# What a minibinder needs against bacterial uL24

The target is the bacterial large ribosomal subunit protein uL24.

Target sequence: MKHKTKIKKGDSVVIISGKDKGKNAKILKVFPDREKILVEGVAIKKIHKRPRKSGQKGEIISAPSPIHISNAMLYCGHCGRGSRAGFHELEGAKKIRICKKCKNEI

Starting minibinder sequence: MSEKIKEILKKLEEEILNKYGDSKDLNDDFFYEIDRLLLKLDPKLDLWEVAPEAYYDSFFDKKNAYSASEIVEMVKEKIIEMQ

The predicted pose of the binder on its target:
Amino acid sequence: MKHKTKIKKGDSVVIISGKDKGKNAKILKVFPDREKILVEGVAIKKIHKRPRKSGQKGEIISAPSPIHISNAMLYCGHCGRGSRAGFHELEGAKKIRICKKCKNEI
Amino acid sequence: MSEKIKEILKKLEEEILNKYGDSKDLNDDFFYEIDRLLLKLDPKLDLWEVAPEAYYDSFFDKKNAYSASEIVEMVKEKIIEMQ
């Protein structure tokens, strides 16, 4: 199931499970066909970079790794917590994304 | 090597390399197209599993970005390694 209309790159989310629970950070990338997201500072894993040239040694870097979208919620700045999104139709068929609890735009 | 794997390797060459060549200025569409091919092969296999360093450098460290051809080679090597 795709989630393109509810979560996008740049959204603020709060992590709701696992070791990163409680972190509030921005989405760096969305993988809609896999229902995963890449979030700043979340699920940090070490990556062993392959040598790019013969005779070079690889190196180890720390980077965020994708998590399933079920482990995160959109963050509502007005409520100060994770919230589910809805849509409110404006004049001229424009839609805004709102927090379902407080109804403010998010 | 299975026919499914041969098909995916062929599409990497014909669709991805033809479109992107040796470019290092790669956008989300490039990564999405490769990921879609990987999804056809194995739902648990994605670009982050196959070539995380290439994806990381292309997004977070552009000074060391990989070219499209380098990334396709990494992907092909990993697919073949899974045999």

Every structure and every outcome described here is computed; none comes from a laboratory measurement of binding.

## 1. Ala65→Gly

What happens when binder Ala65, in the loop between helices 3 and 4, loses its methyl group and becomes glycine? The predicted effect is neutral, and the template stays as it is. Ala65 makes a hydrogen bond to the target's Arg52 through its backbone, and Gly65 makes the same one. Because the side chain isn't what makes this contact, trimming it probably costs little. Elsewhere, binder Phe59 gains packing against target Leu38, with no clear benefit.

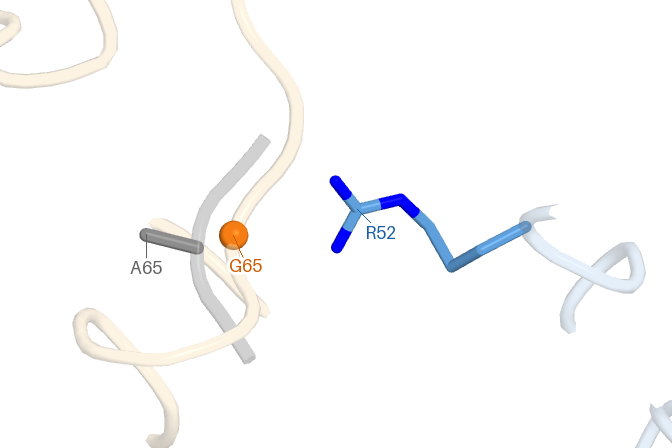
Close-up of Ala65→Gly beside target Arg52, with the old side chain in gray, the new one in orange and the target's residue in blue. Dashes in these pictures mark polar contacts in a single prediction; the text counts only contacts that most of the models share.

## 2. Tyr55→Phe and Ser58→Asn

Both positions lie on helix 3 of the binder. What if Tyr55 gives up its hydroxyl to become phenylalanine while Ser58 becomes asparagine? The predicted effect is positive, and this mutant becomes the new template. Tyr55 packs against target Lys29 and Phe31; Phe55 keeps Phe31 and adds Leu38 and Pro66. A less polar ring plausibly suits these largely nonpolar neighbors. Residue 58 has no steady target contact before or after, but the two mutations arrive together, so their shares can't be separated.

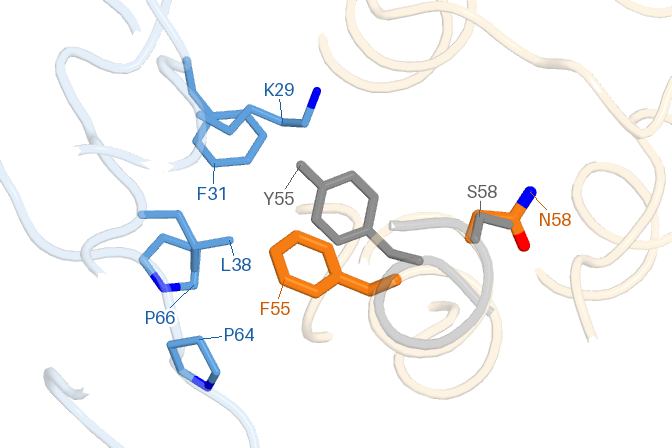
Close-up of Tyr55→Phe and Ser58→Asn, with target residues Lys29, Phe31, Leu38, Pro64 and Pro66.

## 3. Tyr56→Asp

Can helix 3 carry a small acid at position 56 in place of its tyrosine? This time the predicted effect is negative, and the template is kept. Tyr56 packs against the target's Ile47, Ile61 and Ala63. The model gives no dependable placement for the mutant, so the contacts of Asp56 can't be read. The likely problem is polarity: a charged side chain has little to offer a nonpolar patch that an aromatic ring covers well.

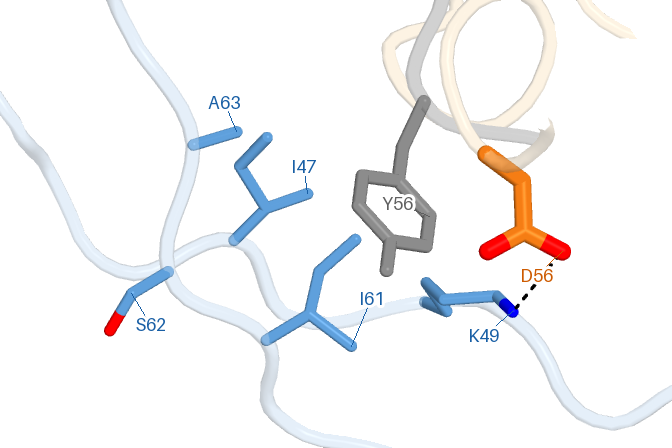
Close-up of Tyr56→Asp, with target residues Ile47, Lys49, Ile61, Ser62 and Ala63.

## 4. Asp57→Gln

Next door on helix 3, Asp57 forms a salt bridge with target Lys49. Does the design need that negative charge, or will neutral glutamine do? The predicted effect is neutral, and the template doesn't change. Gln57 has no steady target contact, so the salt bridge is lost. The modelled pose also shifts: binder Asp46 trades packing on target Arg34 for a salt bridge with it, while binder Tyr32 and Trp48 gain packing on target Phe31. The charge at 57 seems dispensable here, though the shift blurs the comparison.

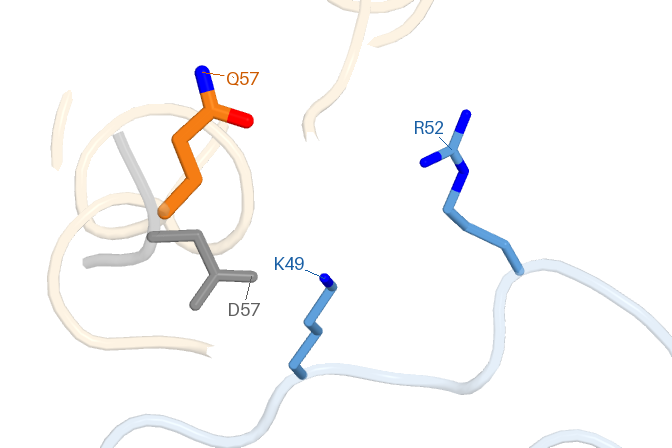
Close-up of Asp57→Gln, with target residues Lys49 and Arg52.

## 5. Asp28→Thr, Tyr32→Leu and Arg36→Val

What if three polar contacts along helix 2 are replaced at once, with threonine at 28, leucine at 32 and valine at 36? The predicted effect is negative, so the template stands. Asp28 pairs with target Lys29 and Arg36 with target Asp33, both as salt bridges. The Tyr32 side chain hydrogen-bonds to the backbone of target Val30 and packs on Pro32. The mutant has no reliable modelled pose. Losing two complementary charges may well hurt, but the three mutations can't be told apart.

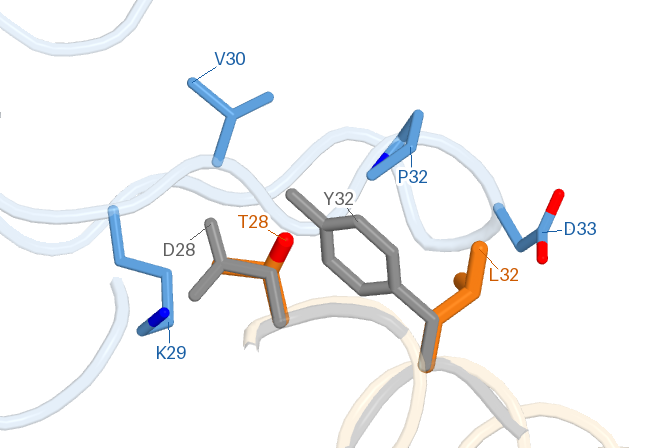
Close-up of Tyr32→Leu and Asp28→Thr, with the mutant laid onto the template's pose and target residues Lys29, Val30, Pro32 and Asp33 shown.

## 6. Asp57→Asn, Asp61→Glu and Ala65→Gly

Suppose Asp57 becomes asparagine, Asp61 near the end of helix 3 becomes the longer acid glutamate, and Ala65 in the following loop becomes glycine. How does the trio fare? The predicted effect is strongly positive, and all three mutations enter the new template. At target Lys49, Asn57 replaces a salt bridge with a hydrogen bond, while Glu61 adds a salt bridge that Asp61 doesn't make. Gly65 has a backbone hydrogen bond to target Arg52, where Ala65 had only slight contact.

There are losses too: Tyr32 no longer bonds to the Val30 backbone, and Asp35 lets go of target Arg34. Glutamate's extra length may help it reach Lys49. Ala65→Gly alone was neutral on the starting design, but no mutant isolates the credit within this set.

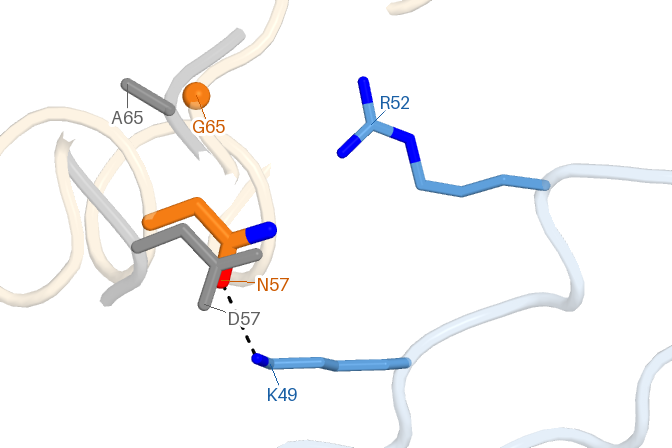
Close-up of Asp57→Asn and Ala65→Gly, with target residues Lys49 and Arg52.

## 7. Leu39→Asn, Glu53→Tyr and Phe60→Trp

Can helix 2 take asparagine at 39 while helix 3 takes tyrosine at 53 and a larger aromatic, tryptophan, at 60? The predicted effect is strongly negative, and the template is retained. Leu39 packs on target Asp33 and Arg34, Glu53 on Lys49, and Phe60 on Leu28, Leu38 and Pro64. No trustworthy pose shows what replaces these contacts. Glu53→Tyr removes a negative charge beside a lysine, which may contribute, but the blame can't be divided.

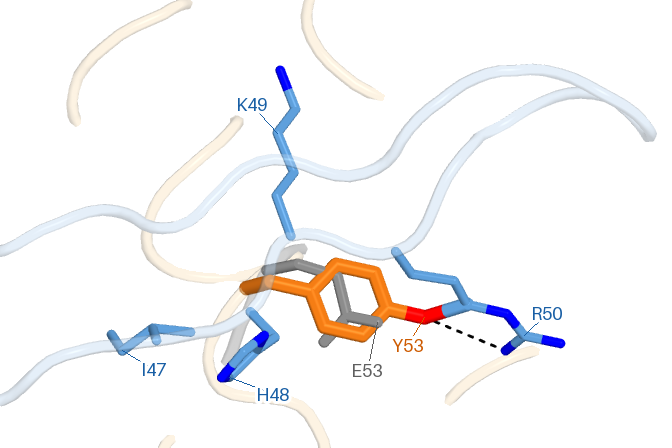
Close-up of Glu53→Tyr, with target residues Ile47, His48, Lys49 and Arg50.

## 8. Phe59→Val and Gly65→Glu

What follows if Phe59 on helix 3 shrinks to valine and Gly65 in the next loop gains an acidic side chain? The predicted effect is again strongly negative; neither mutation is carried forward. Phe59 packs on target Leu28, Lys29 and Leu38, whereas Val59 keeps only Lys29. Position 65 still makes its backbone hydrogen bond to Arg52. Asn57 loses its bond to Lys49, although Asp35 regains a salt bridge with Arg34. The smaller nonpolar surface at 59 is a plausible cause, but not an isolated one.

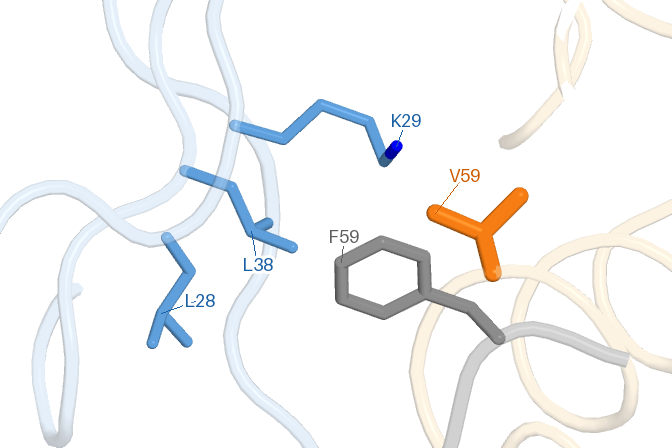
Close-up of Phe59→Val, with target residues Leu28, Lys29 and Leu38.

## 9. Leu38→Trp and Tyr56→Asp

How does the template respond to a bulky tryptophan at position 38 of helix 2, combined with aspartate at 56? The predicted effect is strongly negative, and the template remains. Leu38 has only marginal contact with target Arg34, while Tyr56 packs on Ile47, Lys49, Ile61 and Ala63. The mutant's pose is too uncertain to interpret. Tyr56→Asp was also negative by itself on an earlier template, which fits the idea that a charge is unwelcome there; what Trp38 adds remains open.

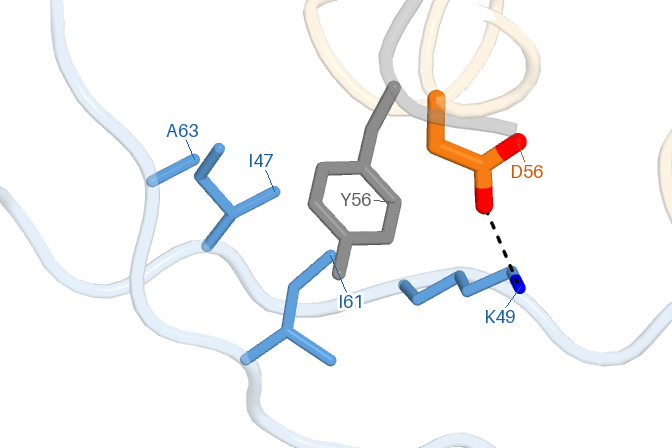
Close-up of Tyr56→Asp, with target residues Ile47, Lys49, Ile61 and Ala63.

## 10. Asp46→Glu, Glu53→Leu and Met74→Asp

Here the acid at loop position 46 lengthens, the acid at 53 on helix 3 becomes leucine, and Met74 on helix 4 becomes an acid. Does this redistribution of charge help? The predicted effect is negative, and the template is unchanged. On paper there are gains: Glu46 keeps its packing on target Arg34 and adds a salt bridge with Lys36, Asp74 forms one with Arg50, and Leu53 still packs on Lys49. Phe55 and Tyr56, however, lose their packing on lysines. The contacts don't clearly explain the result, but extra salt bridges are evidently no guarantee.

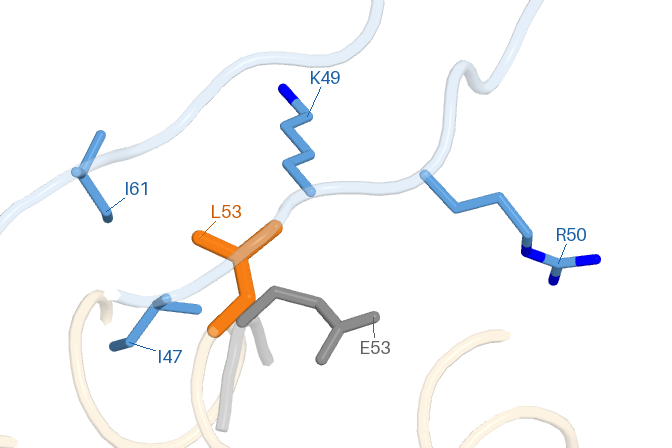
Close-up of Glu53→Leu, with target residues Ile47, Lys49, Arg50 and Ile61.

## 11. Asp28→Leu and Glu70→Lys

What if two acids facing basic target residues are replaced, Asp28 on helix 2 by leucine and Glu70 on helix 4 by lysine? The predicted effect is strongly negative, and the template holds. Asp28 forms a salt bridge with target Lys29, and Glu70 forms one with Arg52. No dependable pose emerges for the mutant. Putting a positive lysine opposite Arg52 would favor repulsion, a likely contributor, but the pair is tested only together.

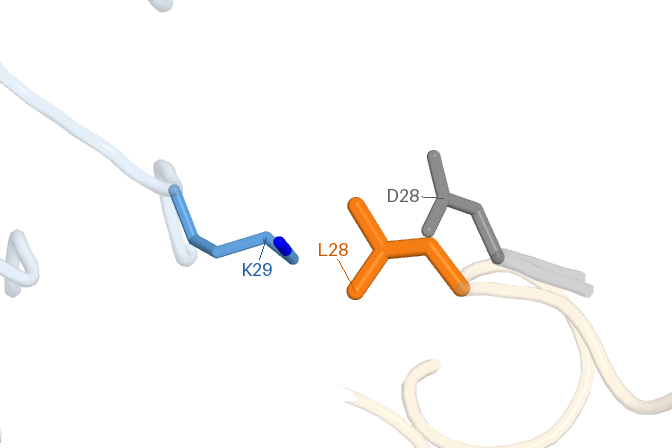
Close-up of Asp28→Leu, with target residue Lys29.

## 12. Phe31→Gln and Tyr66→Glu

Could polar side chains serve better at Phe31 on helix 2 and Tyr66 in the loop before helix 4? The predicted effect is negative, so both mutations are dropped. Gln31 gains a hydrogen bond to target Lys29, which Phe31 hardly meets. Tyr66 packs on target Arg52, but Glu66 makes only marginal contact with it. Losing that aromatic surface may outweigh the new hydrogen bond, although this mutant can't separate the two.

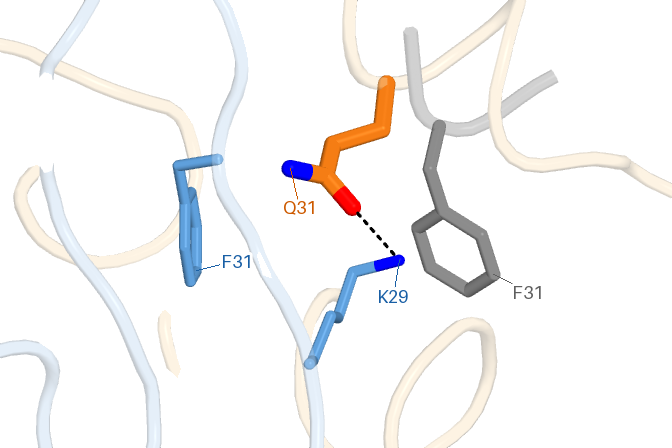
Close-up of Phe31→Gln, with target residues Lys29 and Phe31.

## 13. Leu38→Val

Does it matter if Leu38, at the edge of the interface, is trimmed to valine? The predicted effect is strongly negative, and the template keeps its leucine. Either side chain makes only slight contact with target Arg34, so local contacts don't explain the size of the drop. Farther away, Phe55 and Tyr56 lose packing on target lysines and Phe59 loses Leu28, despite new salt bridges from Asp35 and Asp46. Perhaps Leu38 matters more for the binder's own packing than for touching the target.

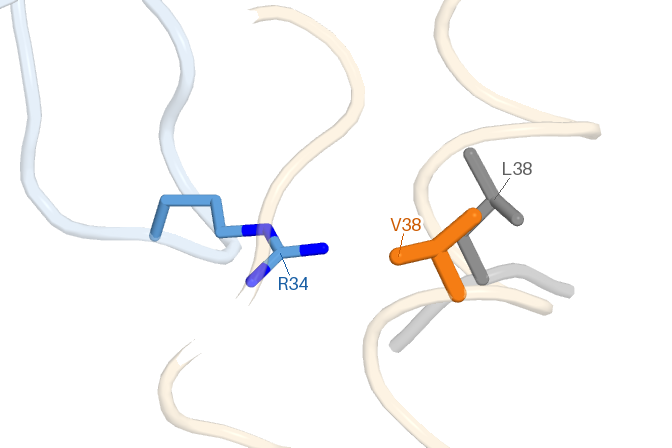
Close-up of Leu38→Val, with target residue Arg34.

## 14. Leu38→Phe, Trp48→Phe and Asn64→Asp

What if Leu38 becomes phenylalanine, Trp48 in the loop before helix 3 becomes a smaller aromatic, and Asn64 in the next loop becomes an acid? The predicted effect is strongly negative; the template isn't replaced. Phe38 still has only slight contact with target Arg34. Trp48 packs on Ile47, Ser65 and Pro66, while Phe48 loses Ile47. Position 64 retains its backbone hydrogen bond to Arg52. The smaller ring at 48 covers less of the target, a possible factor among three unseparated mutations.

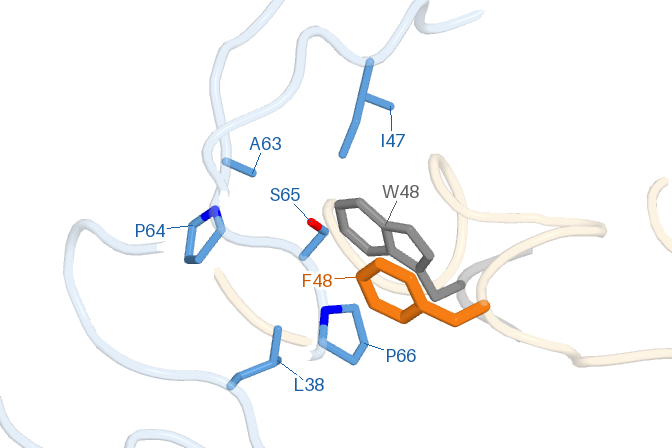
Close-up of Trp48→Phe, with target residues Leu38, Ile47, Ala63, Pro64, Ser65 and Pro66.

## 15. Phe60→Val

Is a full aromatic ring needed at position 60 of helix 3, or will compact valine serve? The predicted effect is positive, and Val60 joins the new template. Phe60 packs on target Leu28, Leu38 and Pro64; Val60 keeps only Leu38. In exchange, binder Phe31 now packs on target Lys29 and Phe31, and Tyr32 on Pro32, though Phe59 loses Leu28 and Leu38. Less bulk at 60 may let other residues settle better while the site stays nonpolar.

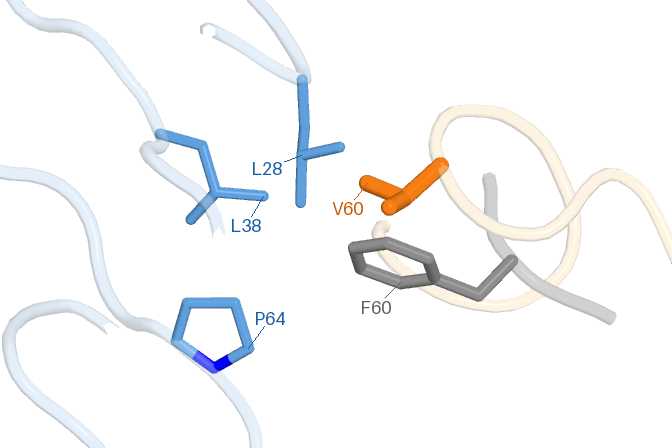
Close-up of Phe60→Val, with target residues Leu28, Leu38 and Pro64.

## 16. Tyr66→Glu

With Phe31 left alone, can an acid replace Tyr66 opposite target Arg52? The predicted effect is strongly negative, and the template keeps Tyr66. Glu66 does form a salt bridge with Arg52, where Tyr66 packs on it. But the pose shifts, and binder Phe31 loses its packing on target Lys29 and Phe31. The tyrosine's broad aromatic surface may be worth more here than another charge pair.

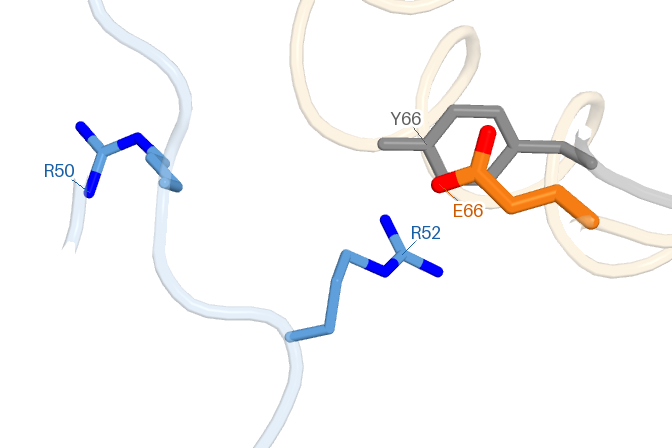
Close-up of Tyr66→Glu, with target residues Arg50 and Arg52.

## The final design

Which design finishes ahead? It is the template formed by Phe60→Val, which also carries Tyr55→Phe, Ser58→Asn, Asp57→Asn, Asp61→Glu and Ala65→Gly. Relative to the starting design, its overall predicted effect is strongly positive.

Final minibinder sequence: MSEKIKEILKKLEEEILNKYGDSKDLNDDFFYEIDRLLLKLDPKLDLWEVAPEAFYNNFVEKKNGYSASEIVEMVKEKIIEMQ

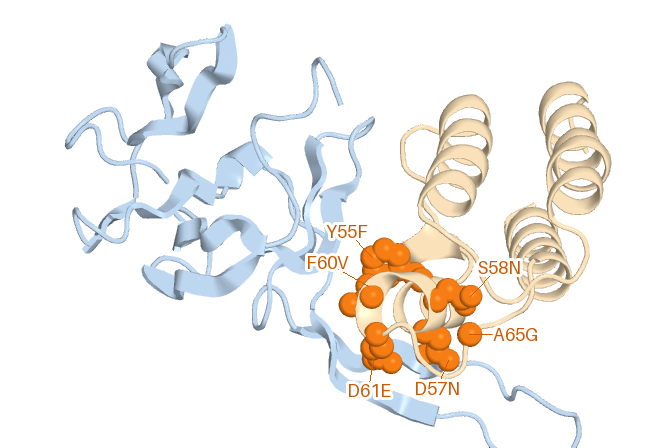
The whole final complex, with the target in pale blue, the binder in pale orange and the side chains that differ from the start as orange spheres.

## What does uL24 want from a binder?

The predictions favor a nonpolar, partly aromatic center on helix 3. Tyr56 should stay aromatic, since aspartate fails there even alone. Phenylalanine looks good at 55, though it was tested with Asn58, and position 60 favors compact valine over phenylalanine. Trp48 and Phe59 are best kept large, with less certainty because their replacements came in combinations.

Around that center, the target's lysines and arginines call for acids: Asp28 for Lys29, Asp35 for Arg34, Glu53 and Glu77 for Arg50, and Glu70 for Arg52. The mutants that replace Asp28, Glu53 or Glu70 all do worse, but always with other changes. Position 57 needs no charge: glutamine is neutral, and asparagine sits well within a successful trio.

Two positions give clearer warnings. Tyr66 should remain tyrosine even though glutamate can pair with Arg52, and Leu38 should remain leucine despite its slight target contact. The main things to avoid are charges in the nonpolar center, positive charges facing Arg52, and the assumption that one more salt bridge must improve predicted binding.